Substitutions in a nanobody designed against a Bacillus SDR family oxidoreductase

The target is an SDR family NAD(P)-dependent oxidoreductase from Bacillus.

Target sequence, possibly a single domain: MMNFQHKTVIITGAANGIGEAIACGYAKEGARVVLADIDEEKGKRLEEQLRKESYEVYFIKTDVKQEKDIQRLMSFAAEHCKTIDIFIWQ

Starting nanobody, numbered sequentially along the chain: QLQLVESGGGLVQAGGSLRLSCTASGSYFIMGWFRQGPGKEREFVASILGSSGSTYYADSVKGRFTISRDNAKNTLYLQMNSLKSEDTAVYYCAALGDRYGPIQRFHWGKGTRVTVSS

In silico complex, binder last:
């Protein structure tokens, strides 16, 4: 049984080893995962790696110090994943 | 615990208007409206930031819907004009509370039904 089936988890600061572990853990439990980080290169690389394992993952470049970026992140998550359930500040 | 109570739904003819309300029990970082039409997943409608009041809208509602707030009542509004049958849905108020830890749940109201008839 997948504990997060049909749930969407947003992870800020996701483009690092800890963020990768959190993203993978939720994805294995059936979550849709949105990766948010200012580091676009690392973020897109993580997105690609997780998609190769057939996880539903999306990356958006996000500077969490910019409130407009948080609003854009919310809109992005809803448009791609249809809901928002958990927000992780990394 | 942030709690959200929606109201204002009802039956309206196409081309008409409705105003939805959502009262929050506490402070929030961001609030917004989502909707779920028959047989569909929830979709984003509009959002407003707690601090700046900046707004964002889904393309499908731009120019027809206006999100606003009354800080004295801690109440979020969605003014819906030029309603179409495609706007028929249960409308949910949603929020992320002010940051208090590394993991937060996104909060949802119970929803208010809007039916747009031809």
């Amino acid at each position: 049984m997948m504990n997060f089936q049909h749930k969407t988890v947003i992870i800020t600061g996701a483009a690092n080893g800890i963020g990768e572990a959190i993203a993978c853990g939720y994805a294995k439990e059936g979550a849709r995962v949105v990766l948010a980080d200012i580091d676009e290169e690392k973020g897109k690389r993580l997105e690609e790696q997780l998609r190769k394992e057939s996880y539903e993952v999306y990356f958006i470049k996000t500077d969490v110090k910019q409130e407009k970026d948080i609003q854009r992140l919310m809109s992005f998550a809803a448009e791609h994943c249809k809901t928002i359930d958990i927000f992780i500040w990394q | 615990q942030l709690q959200l109570v929606e109201s204002g739904g009802g039956l309206v003819q196409a081309g008409g208007s409705l105003r939805l309300s959502c009262t929050a029990s506490g402070s929030y970082f961001i609030m917004g409206w989502f909707r779920q039409g028959p047989g569909k997943e929830r979709e984003f409608v509009a959002s407003i930031l707690g601090s700046s009041g900046s707004t964002y809208y889904a393309d499908s509602v731009k120019g027809r819907f206006t999100i606003s707030r009354d800080n004295a009542k801690n109440t979020l509004y969605l003014q819906m004009n030029s309603l179409k049958s495609e706007d028929t849905a249960v409308y949910y108020c949603a929020a992320l509370g002010d940051r208090y830890g590394p993991i937060q749940r996104f909060h949802w109201g119970k929803g208010t039904r809007v039916t747009v008839s031809s």

All structures and binding effects described here come from computational prediction, and none has been measured.

1. Changing binder serine 51 to asparagine leaves the ranking about level. Ser51 forms a hydrogen bond with target Glu67, whereas Asn51 finds no lasting partner. Binder Ser54 picks up a bond to Glu67, which may offset the loss. The starting nanobody remains the parent sequence, the best so far and the basis for the next design.

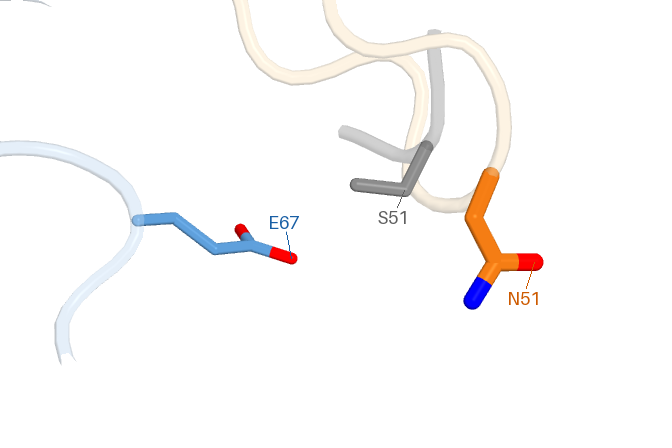
Serine 51 to asparagine near target Glu67, with the old side chain in gray, the new one in orange and target residues in blue. The close-ups each come from a single predicted structure, whose polar contacts are dashed; the text follows the consensus of the predictions, so the two can differ.

2. The substitution of isoleucine 30 to threonine is computed to be roughly neutral. Ile30 rests against target Gln71 and Met74, while the smaller Thr30 only grazes Met74. Binder Trp108 gains a hydrogen bond to target Thr83, and binder Ser51 loses its bond to target Glu67. Packing at position 30 appears dispensable, but the substitution is not kept.

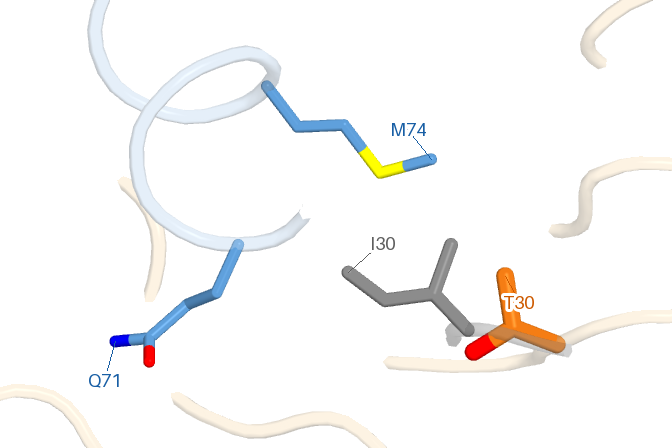
Isoleucine 30 to threonine, with target Gln71 and Met74.

3. With glutamine 104 changed to arginine, the design ranks far lower and is discarded. Gln104 pairs its backbone with that of target Phe87, and both hydrogen bonds to and lies against target Trp89. The arginine variant cannot be placed reliably on the target. A longer, charged side chain may be a poor fit beside this strand.

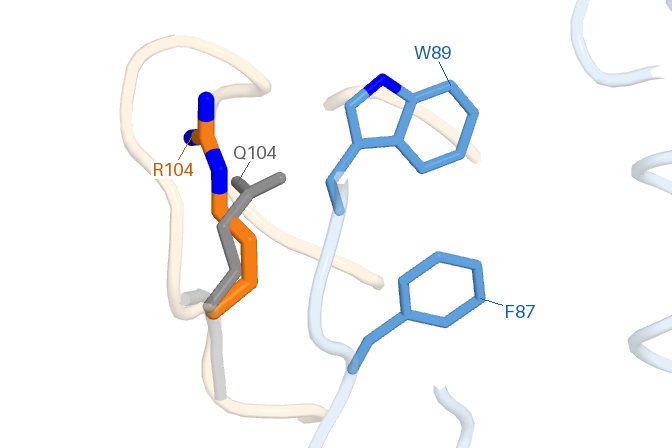
Glutamine 104 to arginine, with target Phe87 and Trp89.

4. Changing phenylalanine 29 to tyrosine is predicted to improve binding greatly. Phe29 contacts target Ile70, and Tyr29 reaches target Trp89 as well, linking a helix and a strand of the target. Binder Trp108 also gains packing against target Ile84, while binder Gln104 loses its packing against Trp89. The wider reach of the hydroxyl-bearing ring plausibly explains the gain, and this design becomes the parent sequence.

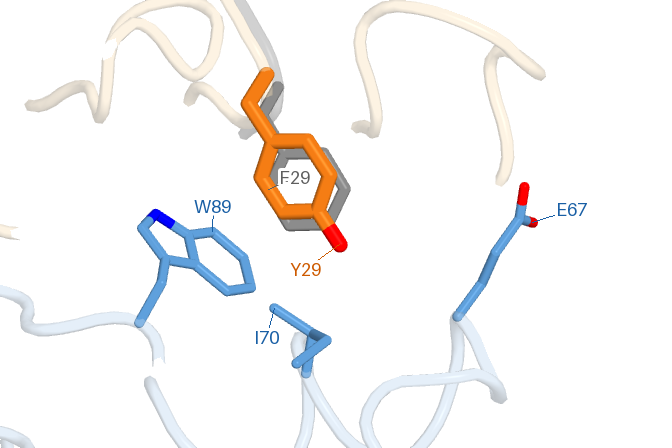
Phenylalanine 29 to tyrosine, with target Glu67, Ile70 and Trp89.

5. The design carrying serine 54 to aspartate ranks higher. Both residues make the same backbone hydrogen bond with target Gln71, and binder Ser52 loses a hydrogen bond to target Glu67. These contacts do not explain the improvement. Asp54 joins Tyr29 in the parent sequence.

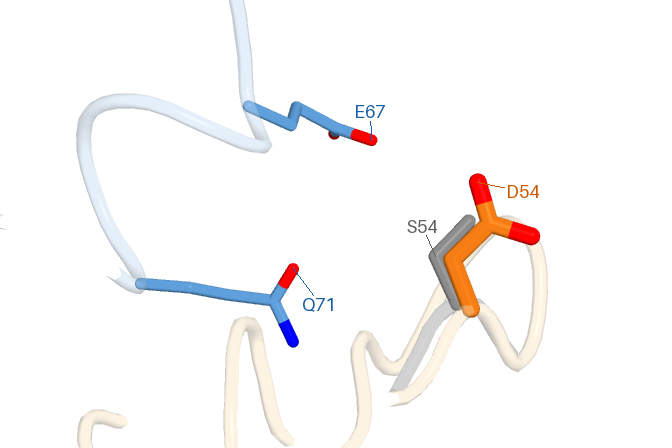
Serine 54 to aspartate, with target Glu67 and Gln71.

6. The substitution of glutamine 104 to valine is computed to be unfavorable and is not retained. Val104 preserves the backbone pairing with target Phe87 but trades the hydrogen bond to target Trp89 for nonpolar contact. Binder Ile30, Ser51 and Leu96 lose contacts with target Gln71, Glu67 and Trp89, respectively, although binder Trp108 gains a bond to target Thr83. Nonpolar packing seems an inadequate replacement for the glutamine amide.

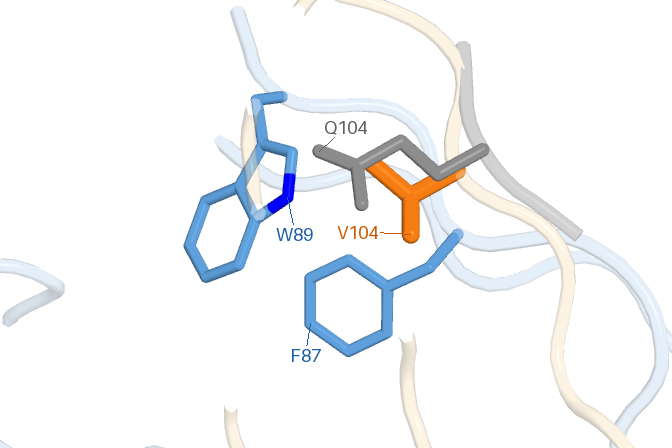
Glutamine 104 to valine, with target Phe87 and Trp89.

7. Changing isoleucine 48 to asparagine is predicted to impair binding severely, so the parent sequence stands. Ile48 only brushes target Gln71, yet the variant yields no dependable model of the complex. So slight a contact cannot account for the result. The isoleucine may instead support the nanobody's own fold beneath its binding loop.

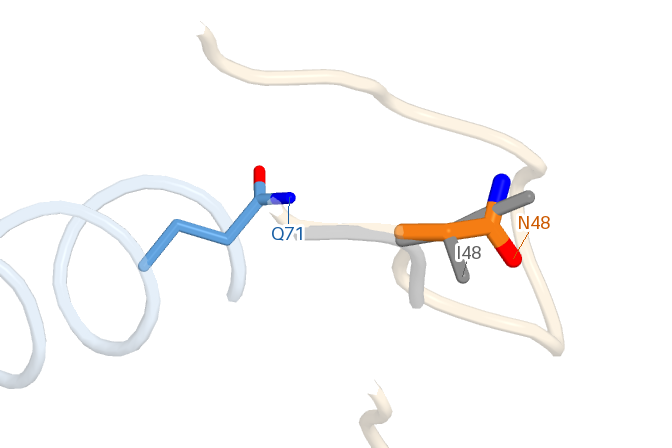
Isoleucine 48 to asparagine, overlaid on the parent's pose, with target Gln71.

8. With tyrosine 29 changed to leucine, the design ranks worse. In the parent sequence, Tyr29 lies against target Glu67, Ile70 and Trp89. Leu29 retains only Trp89, and binder Leu96 loses its own contact with that residue. Leucine is probably too short to span helix and strand, and Tyr29 stays.

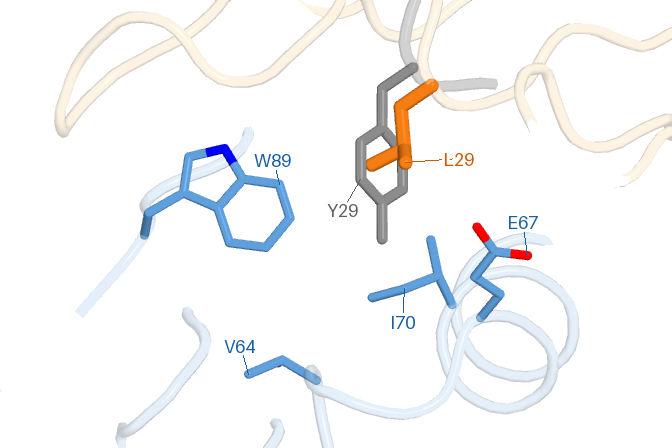
Tyrosine 29 to leucine, with target Val64, Glu67, Ile70 and Trp89.

9. The substitution of leucine 49 to phenylalanine is computed to be favorable. Leu49 contacts target Glu67 and Gln71, whereas Phe49 contacts Glu67 and Ile70. Binder Phe44 now meets Gln71, and binder Ser52 regains its hydrogen bond to Glu67. In exchange, binder Ile30 loses its packing against target Gln71 and Met74, binder Glu41 loses its packing against target Lys82, and binder Asp54 sits near the similarly charged Glu67. Covering hydrophobic Ile70 with a larger ring may outweigh these costs. Phe49 enters the parent sequence.

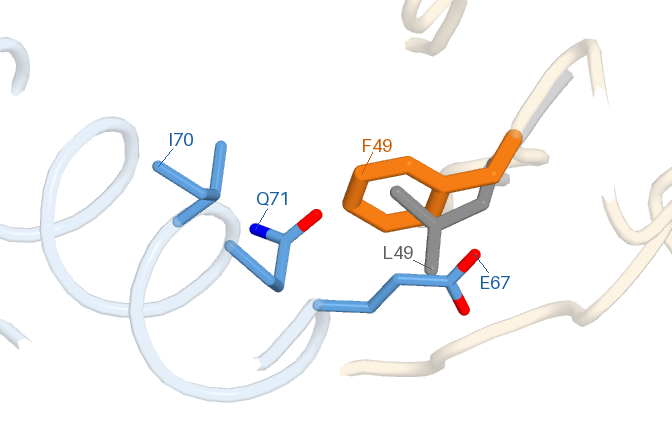
Leucine 49 to phenylalanine, with target Glu67, Ile70 and Gln71.

10. The design carrying phenylalanine 106 to leucine ranks far worse and is set aside. Phe106 nestles against target Met74, Ile84 and Asp85 and forms a main-chain hydrogen bond with Asp85. No trustworthy bound arrangement emerges with Leu106, suggesting that hydrophobicity without the broad aromatic ring is insufficient here.

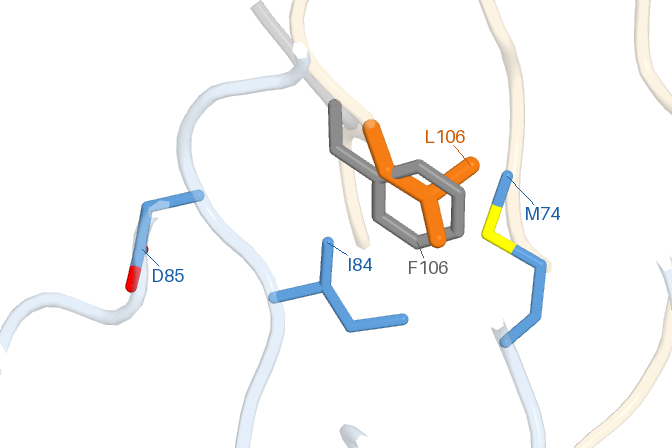
Phenylalanine 106 to leucine, overlaid on the parent's pose, with target Met74, Ile84 and Asp85.

11. Returning tyrosine 29 to phenylalanine is predicted to impair binding greatly. Tyr29 contacts target Ile70 and Trp89, but Phe29 is modelled against a different patch, target Gly25, Tyr26 and Glu29. Binder Phe44 loses contact with target Ser75, and binder Ser47 loses its hydrogen bond to target Gln71. The hydroxyl may help fix the binding orientation, although no hydrogen bond from it to the target is seen. Tyr29 is retained.

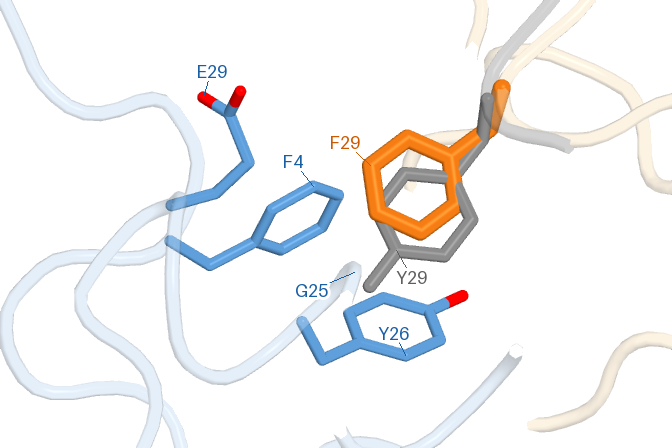
Tyrosine 29 to phenylalanine, with the parent overlaid on the variant's pose beside target Phe4, Gly25, Tyr26 and Glu29.

12. When serine 52 is changed to tyrosine, the design ranks much lower. Ser52 donates a hydrogen bond to target Glu67, while the position of the tyrosine variant on the target is uncertain. Tyrosine also has a hydroxyl, but its bulky ring may crowd the loop or hold that group too far out. The parent sequence keeps Ser52.

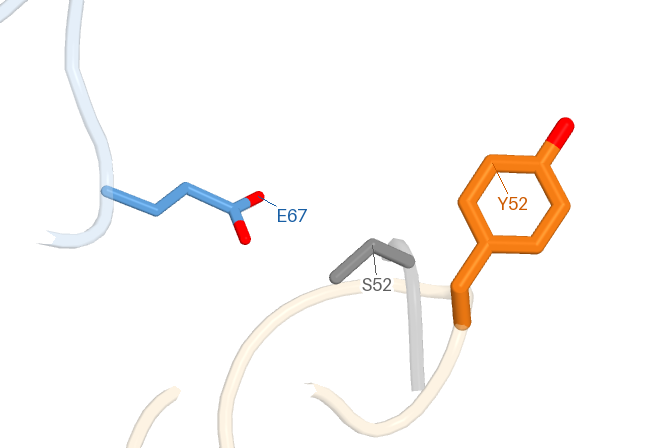
Serine 52 to tyrosine, with target Glu67.

13. The substitution of phenylalanine 106 to proline is computed to be highly unfavorable and is dropped. No reliable complex is obtained. Proline lacks both the ring that meets target Met74 and Ile84 and the backbone amide hydrogen available for pairing with target Asp85. Since leucine retains that hydrogen and also ranks far lower, loss of the aromatic ring may be explanation enough.

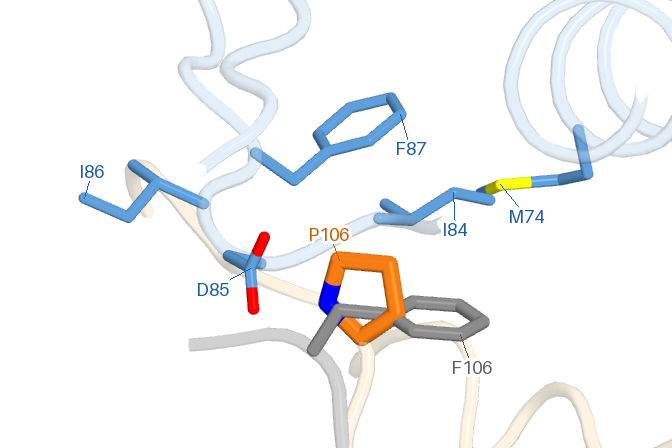
Phenylalanine 106 to proline, overlaid on the parent's pose, with target Met74 and Ile84 through Phe87.

14. With tyrosine 29 changed to tryptophan, the design ranks lower. Trp29 reaches target Ile70 and Trp89 just as Tyr29 does. However, binder Phe34 and Ile103 lose contact with target Met74 and Ile88, respectively, while binder Ile30 regains Met74. The larger ring may nudge the rest of the interface out of place. The parent sequence is unchanged.

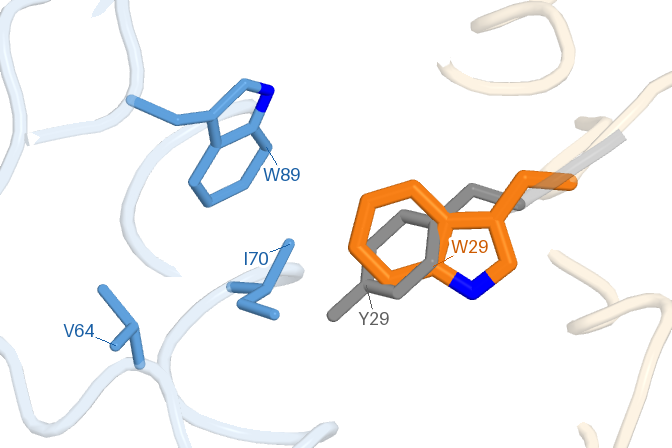
Tyrosine 29 to tryptophan, with target Val64, Ile70 and Trp89.

15. Changing glutamine 104 to threonine is predicted to impair binding sharply. In the current parent sequence, Gln104 pairs with the backbone of target Phe87 and engages target Trp89 through both packing and a hydrogen bond. The variant has no well-defined binding mode. Although polar, threonine may be too short to reproduce the Trp89 interaction, and Gln104 stays.

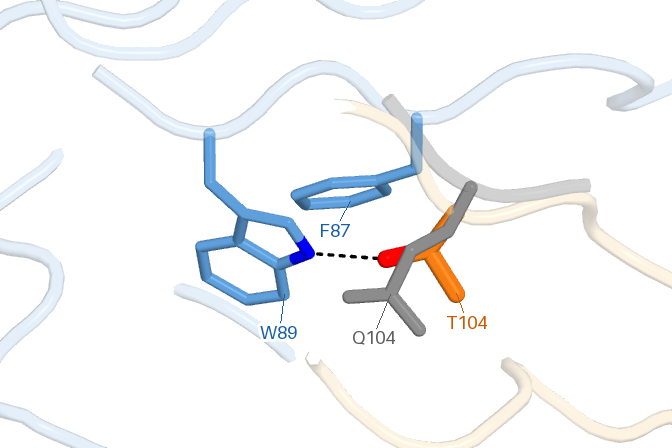
Glutamine 104 to threonine, with target Phe87 and Trp89.

16. The design carrying glutamine 104 to asparagine ranks far worse and is not adopted. Its complex is too uncertain to show whether the contacts with target Phe87 and Trp89 survive. Asparagine keeps the amide but is one methylene shorter. Together with arginine, valine and threonine, this suggests that the site favors a neutral amide at glutamine's reach.

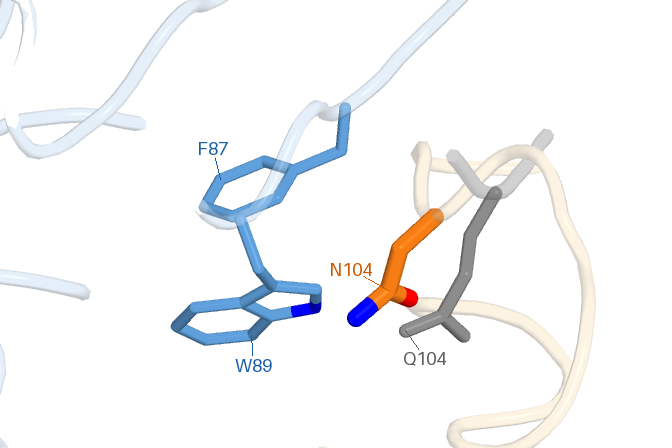
Glutamine 104 to asparagine, overlaid on the parent's pose, with target Phe87 and Trp89.

17. The substitution of phenylalanine 106 to lysine is computed to be strongly unfavorable, and the parent sequence is kept. The variant cannot be positioned with confidence. Like leucine and proline, lysine removes the aromatic surface facing target Met74 and Ile84. Any attraction to nearby target Asp85 apparently fails to compensate.

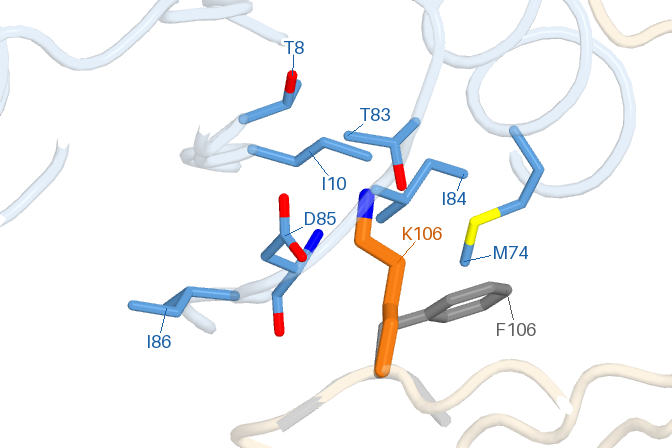
Phenylalanine 106 to lysine, overlaid on the parent's pose, with target residues including Met74, Ile84 and Asp85.

The best overall is design 9, which ranks far higher than the starting nanobody. It combines phenylalanine 29 to tyrosine, leucine 49 to phenylalanine and serine 54 to aspartate.

Final sequence: QLQLVESGGGLVQAGGSLRLSCTASGSYYIMGWFRQGPGKEREFVASIFGSSGDTYYADSVKGRFTISRDNAKNTLYLQMNSLKSEDTAVYYCAALGDRYGPIQRFHWGKGTRVTVSS

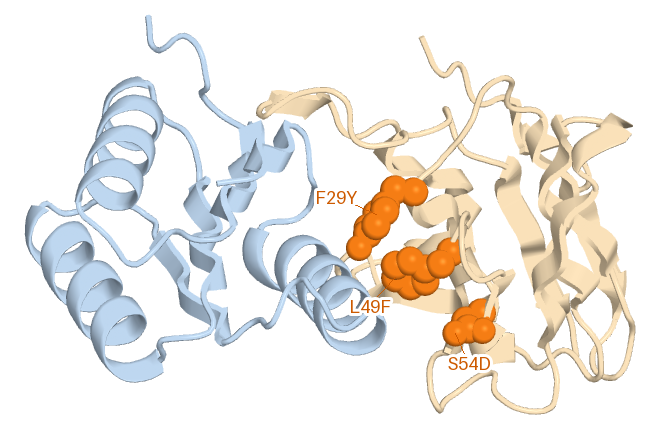
The final complex, with the target in pale blue, the binder in pale orange and the side chains that differ from the start as orange spheres.

The predictions favor a binder that engages both the target segment from Thr83 to Trp89 and the helix from Glu67 to Ala78. Along the first, binder Pro102, Gln104 and Phe106 pair with the target backbone, supported by Leu96, Arg99, Ile103 and Trp108. Side chains matter here too: among those tried, position 104 favors the full-length glutamine amide beside target Trp89, and position 106 an aromatic ring against target Met74 and Ile84.

On the helix, the predictions favor tyrosine at binder position 29, bridging target Ile70 and Trp89, phenylalanine at 49, and a small hydrogen bond donor at 52 facing target Glu67. Aspartate is preferred to serine at 54 for reasons that remain unclear. Binder Phe34, Phe44, Ser47 and Tyr56 also line the helix, and binder Glu41 forms a salt bridge with target Lys82, but these positions are untested. Positions 30 and 51 each tolerate the one substitution tried. The predictions argue against shortening or charging residue 104, removing the aromatic ring at 106, adding bulk at 52, making residue 48 polar, or replacing Tyr29, even with another aromatic residue.